A phenylalanine, its flat and greasy ring offered from a helix, is the landmark of this site on a Bacillus sigma factor, a protein that directs RNA polymerase to promoters. The binder is a nanobody. Every structure and every change in binding described here comes from computer prediction, not from measurement.

Target sequence, possibly a single domain: MLSLVMKILKKTKIEDIVYNIQNNGGDKDAFIVQYQPFIRKSISSVCRRYITEQDDEYSIGLFAFNEAIEQYSYKKGKSFLAFADLLIKRDVIDYIRKESKHNLVFLKE

Starting nanobody: DVQLQASGGGSVQAGGSLRLSCVASQNINDNQIFGWYRQVPGSQRERVALIFSSLTQYAGSVEGRFTISRDNAKNSIYLQMNNLKPEDSAVYYCRAFIGRFYWGQGTQVTVSS

Folding the sequences together gives this model.
């Protein structure tokens, strides 16, 4: 009985936490702090380097994770982390491409 | 296009305080990222503070002395700088991420011994 209850508590779905943030006053900031390592991992997979809080890419990933919290729909069938990972990677790639084009145009002149 | 107007710099003796202000040209909210950066001549800009929602981050050299805050009703971001040291002398810039990065113009802070 007690062991089963502990297993149920460990299986609290991340999607329920996100739903509560969206609808029931859940603590978004605490959730973001808890998932800082996930955010950094998603960014690092694109950048192929260690990411610190001083990097622009960190701010982009943080923003994208927040957008994932705001936009996530349980009805789409995708897990929250898969959705967040896609948004982070998309936005970081778009930033890198935009900065490369800006720098290349400046240098080629 | 978002414009950021930073102000509040000046000269102060070591141990003193200053409050920097940054006014955005459009409405701001908790879902946007704001920061204060500083630059000493010959060096790259370094971030000294960031605010996102209620989350704040500080450079180690200013932690405990500087406080970033946001007032959405006034479209303003602030940096309260206490117990200032000569090594805090720099040009200070506010920065926002609102879909893309925007820089404010610099405001000079000079701390004398």
């Amino acid at each position: 009985m007690l062991s089963l209850v502990m297993k149920i508590l460990k299986k609290t779905k991340i999607e329920d936490i996100v739903y509560n943030i969206q609808n029931n006053g859940g603590d978004k900031d605490a959730f973001i702090v808890q998932y800082q390592p996930f955010i950094r991992k998603s960014i690092s997979s694109v950048c192929r380097r260690y990411i610190t809080e001083q990097d622009d890419e960190y701010s982009i990933g943080l923003f994208a994770f927040n957008e994932a919290i705001e936009q996530y729909s349980y009805k789409k069938g995708k897990s929250f982390l898969a959705f967040a990972d896609l948004l982070i990677k998309r936005d970081v790639i778009d930033y890198i491409r935009k900065e490369s084009k800006h720098n290349l145009v400046f240098l080629k002149e | 296009d978002v414009q950021l107007q930073a102000s509040g710099g000046g000269s102060v003796q070591a141990g003193g305080s200053l409050r920097l202000s940054c006014v955005a040209s459009q409405n701001i909210n908790d879902n946007q990222i704001f920061g204060w950066y500083r630059q000493v001549p010959g060096s790259q800009r370094e971030r000294v503070a960031l605010i996102f929602s209620s989350l704040t981050q500080y450079a180690g050299s200013v932690e405990g002395r500087f406080t970033i805050s946001r007032d959405n009703a006034k479209n303003s971001i602030y940096l309260q700088m206490n117990n200032l040291k000569p090594e805090d002398s720099a040009v200070y810039y506010c920065r926002a991420f609102i879909g893309r990065f925007y820089w404010g113009q610099g405001t000079q802070v000079t701390v004398s011994s």

Numbering runs sequentially along each chain rather than by an antibody scheme. Mutations are always in the binder, and each variant is built on and compared with the incumbent, the best design so far.

Problem: The binder's L55, in the CDR2 loop, rests against target D29, I32 and V33. Would L to I at position 55 hurt how it sticks?

Solution: No, the prediction is no real effect, so the incumbent stays. Isoleucine meets the same residues, and probably offers an equivalent greasy surface.

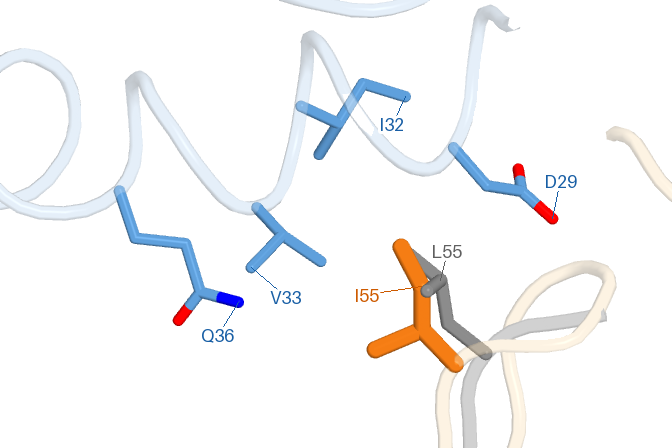
L to I at position 55 beside D29, I32, V33 and Q36, with the old side chain gray, the new one orange and target residues blue. The close-ups each come from a single predicted structure, whose polar contacts are dashed; the discussion ignores those that don't recur across predictions.

Problem: I98, in CDR3, has no lasting contact with the target. Does I to D at position 98 reduce affinity?

Solution: No, predicted affinity increases, and this variant becomes the incumbent. The aspartate only grazes target F63, so contacts do not explain the gain.

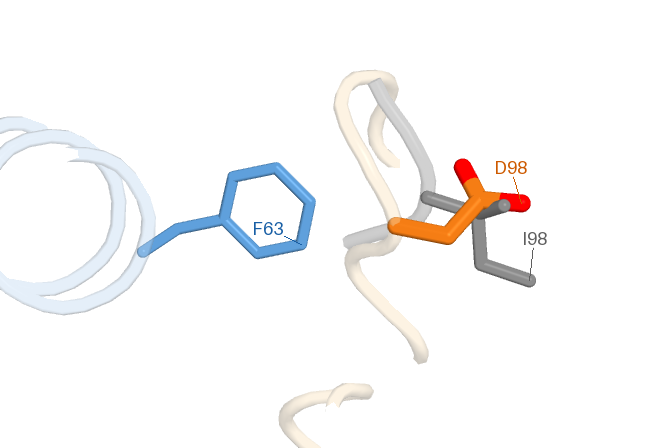
I to D at position 98, near target F63.

Problem: In CDR2, S53 and S54 hydrogen-bond to target D29, while F97 in CDR3 covers target I60 and F63. Would S to N at position 53, S to R at 54 and F to Y at 97 help or hurt?

Solution: Help, by prediction, and all three are carried forward. N53 both bonds to and leans on D29, R54 merely brushes it, and Y97 covers the same patch. The snugger asparagine may contribute, but no mutation can be credited alone.

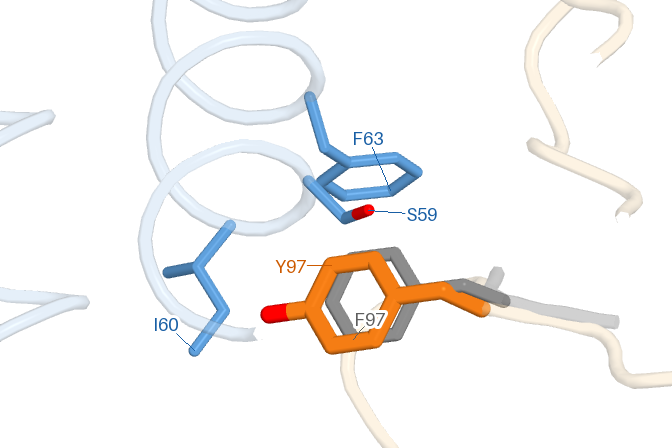
F to Y at position 97, with target S59, I60 and F63.

Problem: In CDR1, N31 hydrogen-bonds to target K28, N66 and E70, and I33 lies against S59, L62 and F63. L50 in CDR2 skims S59 and L62. Would N to Q at position 31, I to N at 33 and L to I at 50 hurt binding?

Solution: Yes, they are predicted to hurt badly. Q31 loses the hydrogen bonds, N33 bonds to S59's backbone but leaves L62 and F63, and I50 drifts out of contact. Lost bonds and lost greasy cover may both count.

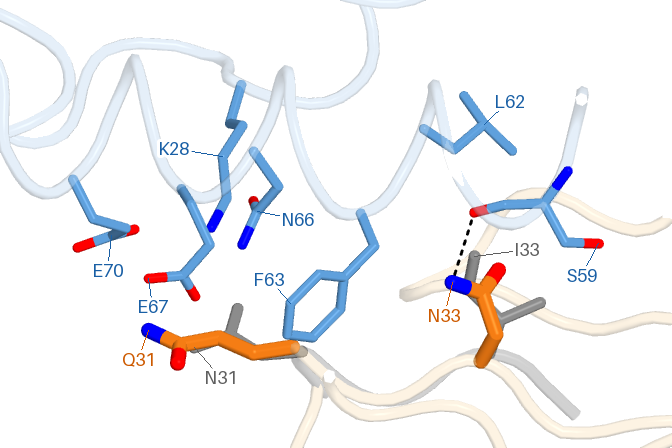
N to Q at position 31 and I to N at 33, among target K28, S59, L62, F63, N66 and E70.

Problem: Along with N31's hydrogen bonds and L55's greasy contacts, the binder has Q57, in CDR2, bonding to and lying against target E53 and Y58. Do N to Y at position 31, L to I at 55 and Q to L at 57 reduce affinity?

Solution: Yes, computed affinity falls. Y31 makes only glancing contact, and L57 keeps its neighbors but cannot hydrogen-bond through its side chain. Since I55 was neutral alone, those missing bonds are the likelier cause.

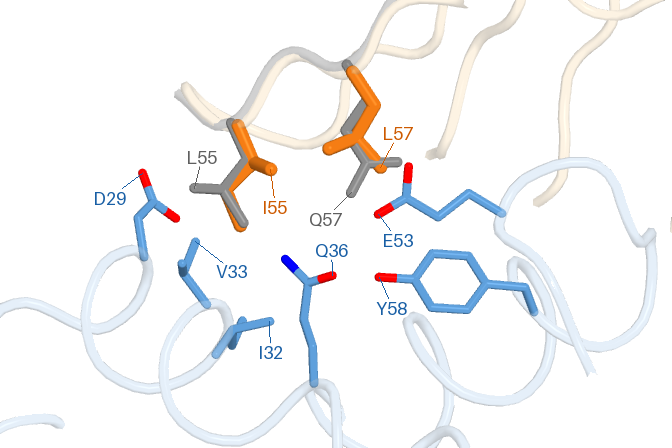
L to I at position 55 and Q to L at 57, with target D29, I32, V33, E53 and Y58.

Problem: The binder's R54 only brushes target D29. Would R to K at position 54 help or hurt?

Solution: Neither, in the model, and arginine stays. K54 bonds to D29 through its backbone, while binder L55 slips off D29 and I32. The side chain at 54 probably matters little.

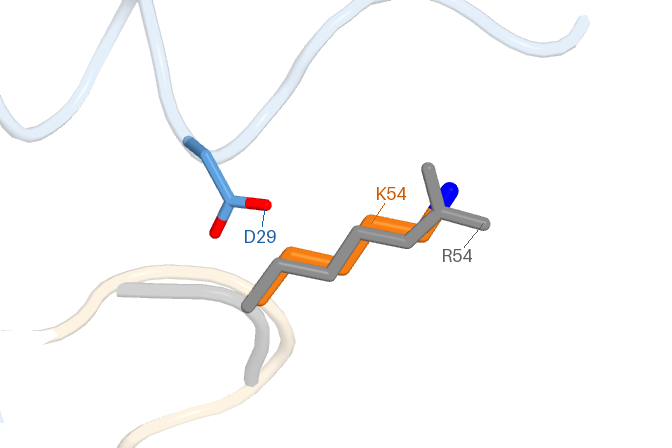
R to K at position 54, beside target D29.

Problem: In CDR2, L50 skims target S59 and L62, F52 presses on L62 and N66, and N53 bonds to D29. Would L to M at position 50, F to Y at 52 and N to W at 53 hurt binding?

Solution: Yes, a large loss is predicted. M50 just reaches L62, and Y52 adds contact with F63 and a bond to N66. But W53 lies against K28 and D29 without the hydrogen bond, binder N31 loses its bond to K28, and L55 leaves D29 and I32. The added bulk may crowd neighbors out of place.

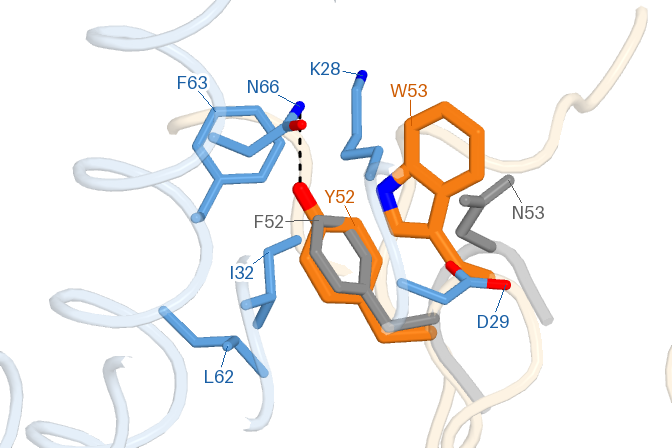
F to Y at position 52 and N to W at 53, with target K28, D29, L62, F63 and N66.

Problem: The ring of the binder's Y97 covers target I60 and F63. Does Y to Q at position 97 reduce affinity?

Solution: Yes, modelled affinity decreases. Glutamine turns to hydrogen-bond with target S59, and binder I33 and F101 lose their packing there. An amide at this spot may disturb more than its bonds repay.

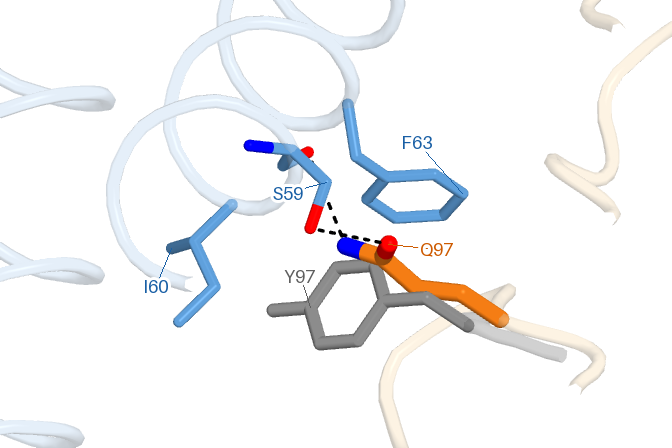
Y to Q at position 97, with target S59, I60 and F63.

Problem: N31 bonds to target K28, N66 and E70, F52 meets L62 and N66, and Y97 meets I60 and F63. Would N to T at position 31, F to A at 52 and Y to V at 97 help or hurt?

Solution: Hurt, and heavily, by prediction. The model cannot place this variant reliably, so its contacts are unknown. Shrinking side chains in every CDR loop at once may leave too little to grip with.

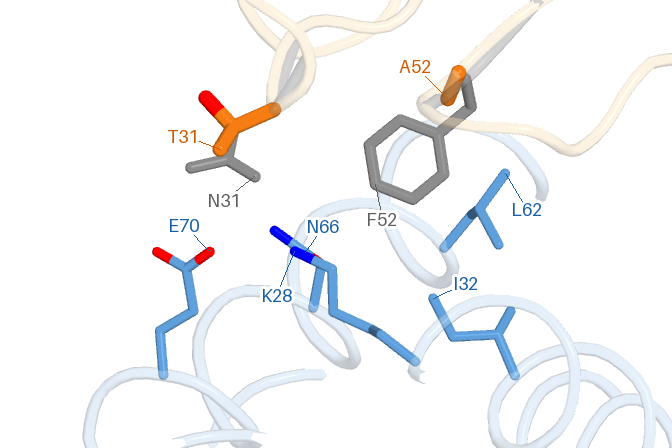
N to T at position 31 and F to A at 52, laid onto the earlier design's pose beside target K28, L62, N66 and E70.

Problem: Y97 still lies over target I60 and F63. Would Y to N at position 97 hurt binding?

Solution: Yes, it is expected to hurt a great deal. Asparagine abandons that patch for a bond to target S59's backbone, and binder I33 loses touch with S59. As with glutamine, the amide seems to fit poorly.

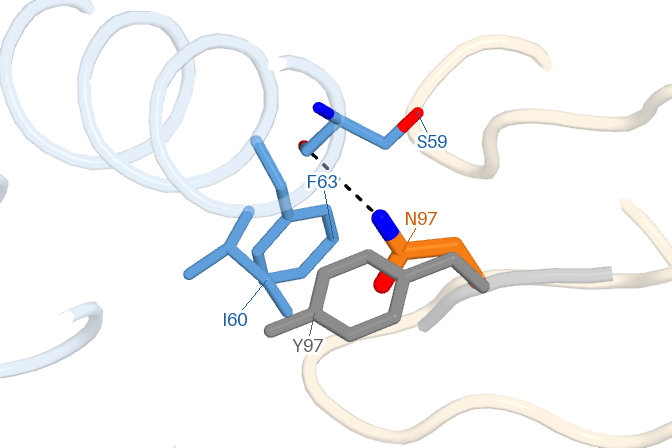
Y to N at position 97, with target S59, I60 and F63.

Problem: In the present incumbent, L55 still rests on target D29, I32 and V33. Does L to I at position 55 reduce affinity now?

Solution: No, predicted affinity holds steady, and leucine stays. Isoleucine keeps those contacts, suggesting that either branching pattern fits.

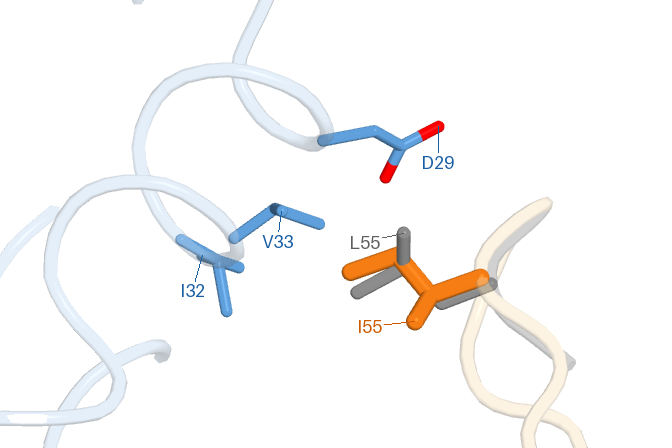
L to I at position 55, with target D29, I32 and V33.

Problem: I33 sits against target S59, L62 and F63, Q57 bonds to E53 and Y58, and G99 in CDR3 grazes F63. Would I to Y at position 33, Q to N at 57 and G to I at 99 help or hurt?

Solution: Hurt, severely, in the prediction, and no trustworthy binding arrangement emerges. Larger side chains at 33 and 99 might collide near F63, but the blame cannot be assigned.

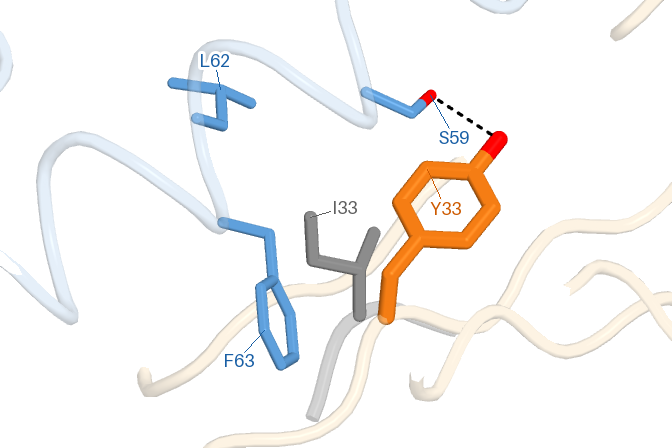
I to Y at position 33, with target S59, L62 and F63.

Problem: N31 bonds to target K28, N66 and E70, I33 meets S59, L62 and F63, and L55 meets D29, I32 and V33. Would N to L at position 31, I to V at 33 and L to F at 55 hurt binding?

Solution: Yes, the predicted loss is large. L31 forms no hydrogen bonds, the shorter V33 reaches only S59, and F55 shifts to V33 and L62 of the target. Greasiness apparently cannot replace polar pairing and matching shape.

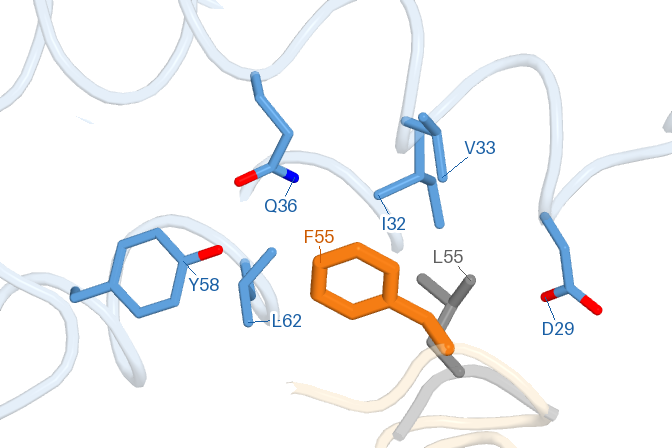
L to F at position 55, with target D29, I32, V33 and L62.

Problem: The binder's F52 presses on target L62 and N66. Does F to L at position 52 reduce affinity?

Solution: No, computed affinity rises, making this the incumbent. Leucine keeps both contacts. Binder L50 now settles on L62, N53 reaches K28 and L55's backbone bonds to D29, though N31 loses its bond to E70. The smaller side chain may let CDR2 sit closer.

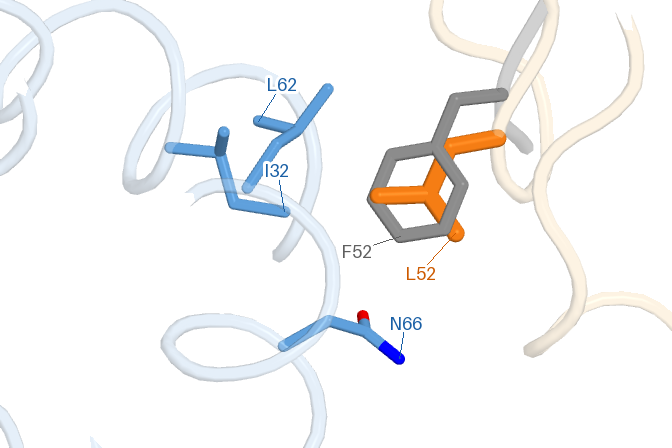
F to L at position 52, with target I32, L62 and N66.

Problem: In the new incumbent, Y97 again covers target I60 and F63. Would Y to G at position 97 help or hurt?

Solution: Hurt, the model predicts. Glycine offers only a backbone bond to target S59. Binder L50 leaves L62, and R47, in the framework, loses its salt bridge to E53. Having no side chain may make the loop too flexible.

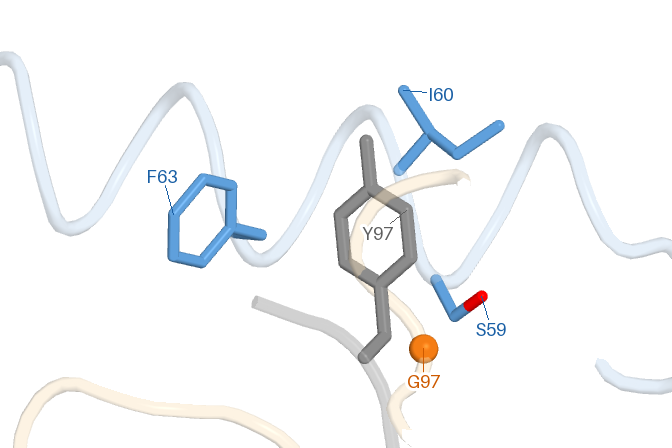
Y to G at position 97, with target S59, I60 and F63.

Problem: Q57 bonds to target Y58, Y97 covers I60 and F63, and F101 in CDR3 nestles among D56, S59, I60 and Y95. Would Q to N at position 57, Y to I at 97 and F to N at 101 hurt binding?

Solution: Yes, a steep drop is predicted. N57 switches to target E53, I97 meets S59 and F63, and N101 loses contact altogether. Giving up the broad ring at 101 is a plausible cause, though it is not tested alone.

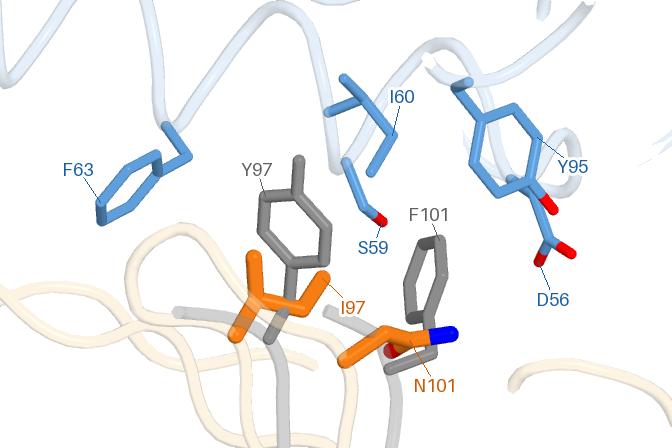
Y to I at position 97 and F to N at 101, with target D56, S59, I60, F63 and Y95.

Problem: Y97 remains on target I60 and F63. Does Y to S at position 97 reduce affinity?

Solution: No, affinity looks steady in the prediction, and tyrosine stays. Serine only skims S59 and F63, but binder D98 moves onto F63 and R95 bonds to S59. These might compensate, yet glutamine brought the same shifts and fared worse, so contacts do not fully explain the result. A ring here appears optional.

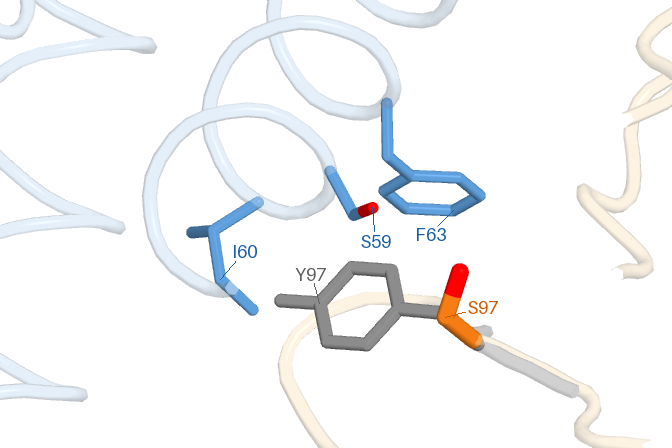
Y to S at position 97, with target S59, I60 and F63.

Problem: The binder's R54 now bonds to target D29 through its backbone. Would R to T at position 54 help or hurt?

Solution: Neither, by prediction, so the incumbent stands. Threonine keeps that bond and adds one from its side chain. With lysine also neutral, the backbone probably does the useful work.

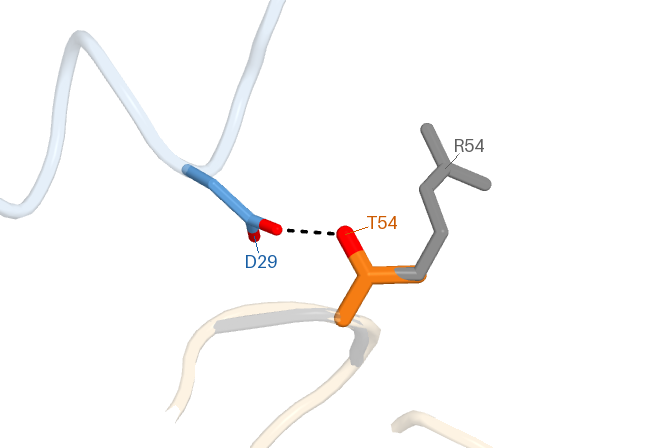
R to T at position 54, beside target D29.

The best design overall carries F to L at position 52, S to N at 53, S to R at 54, F to Y at 97 and I to D at 98. It is predicted to bind far better than the start, with a confidently modelled interface.

Final nanobody: DVQLQASGGGSVQAGGSLRLSCVASQNINDNQIFGWYRQVPGSQRERVALILNRLTQYAGSVEGRFTISRDNAKNSIYLQMNNLKPEDSAVYYCRAYDGRFYWGQGTQVTVSS

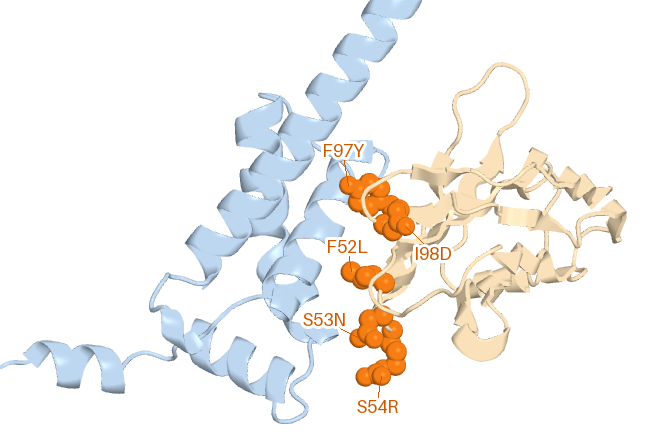
The final complex, with the target pale blue, the binder pale orange and side chains that differ from the start as orange spheres.

The predictions favor a binder that covers the target's I60, L62 and F63 with well-fitted hydrophobic side chains: isoleucine at binder position 33, leucine rather than phenylalanine at 52, and a ring at 101. Position 97 takes tyrosine or serine, and 98 prefers aspartate to isoleucine. Leucine or isoleucine at 55 suits target I32 and V33, while 54 is permissive.

Around this core, the best design places polar partners: N31 for target K28 and N66, N53 for D29, Q57 for Y58, and R47 and R95 for the acidic E53 and D56. The case for 31, 33, 57 and 101 rests on combined mutations, and the two arginines are never varied. The predictions disfavor amides or glycine at 97, and combinations that add bulk to CDR2, strip the polar bonds or uncover the greasy core.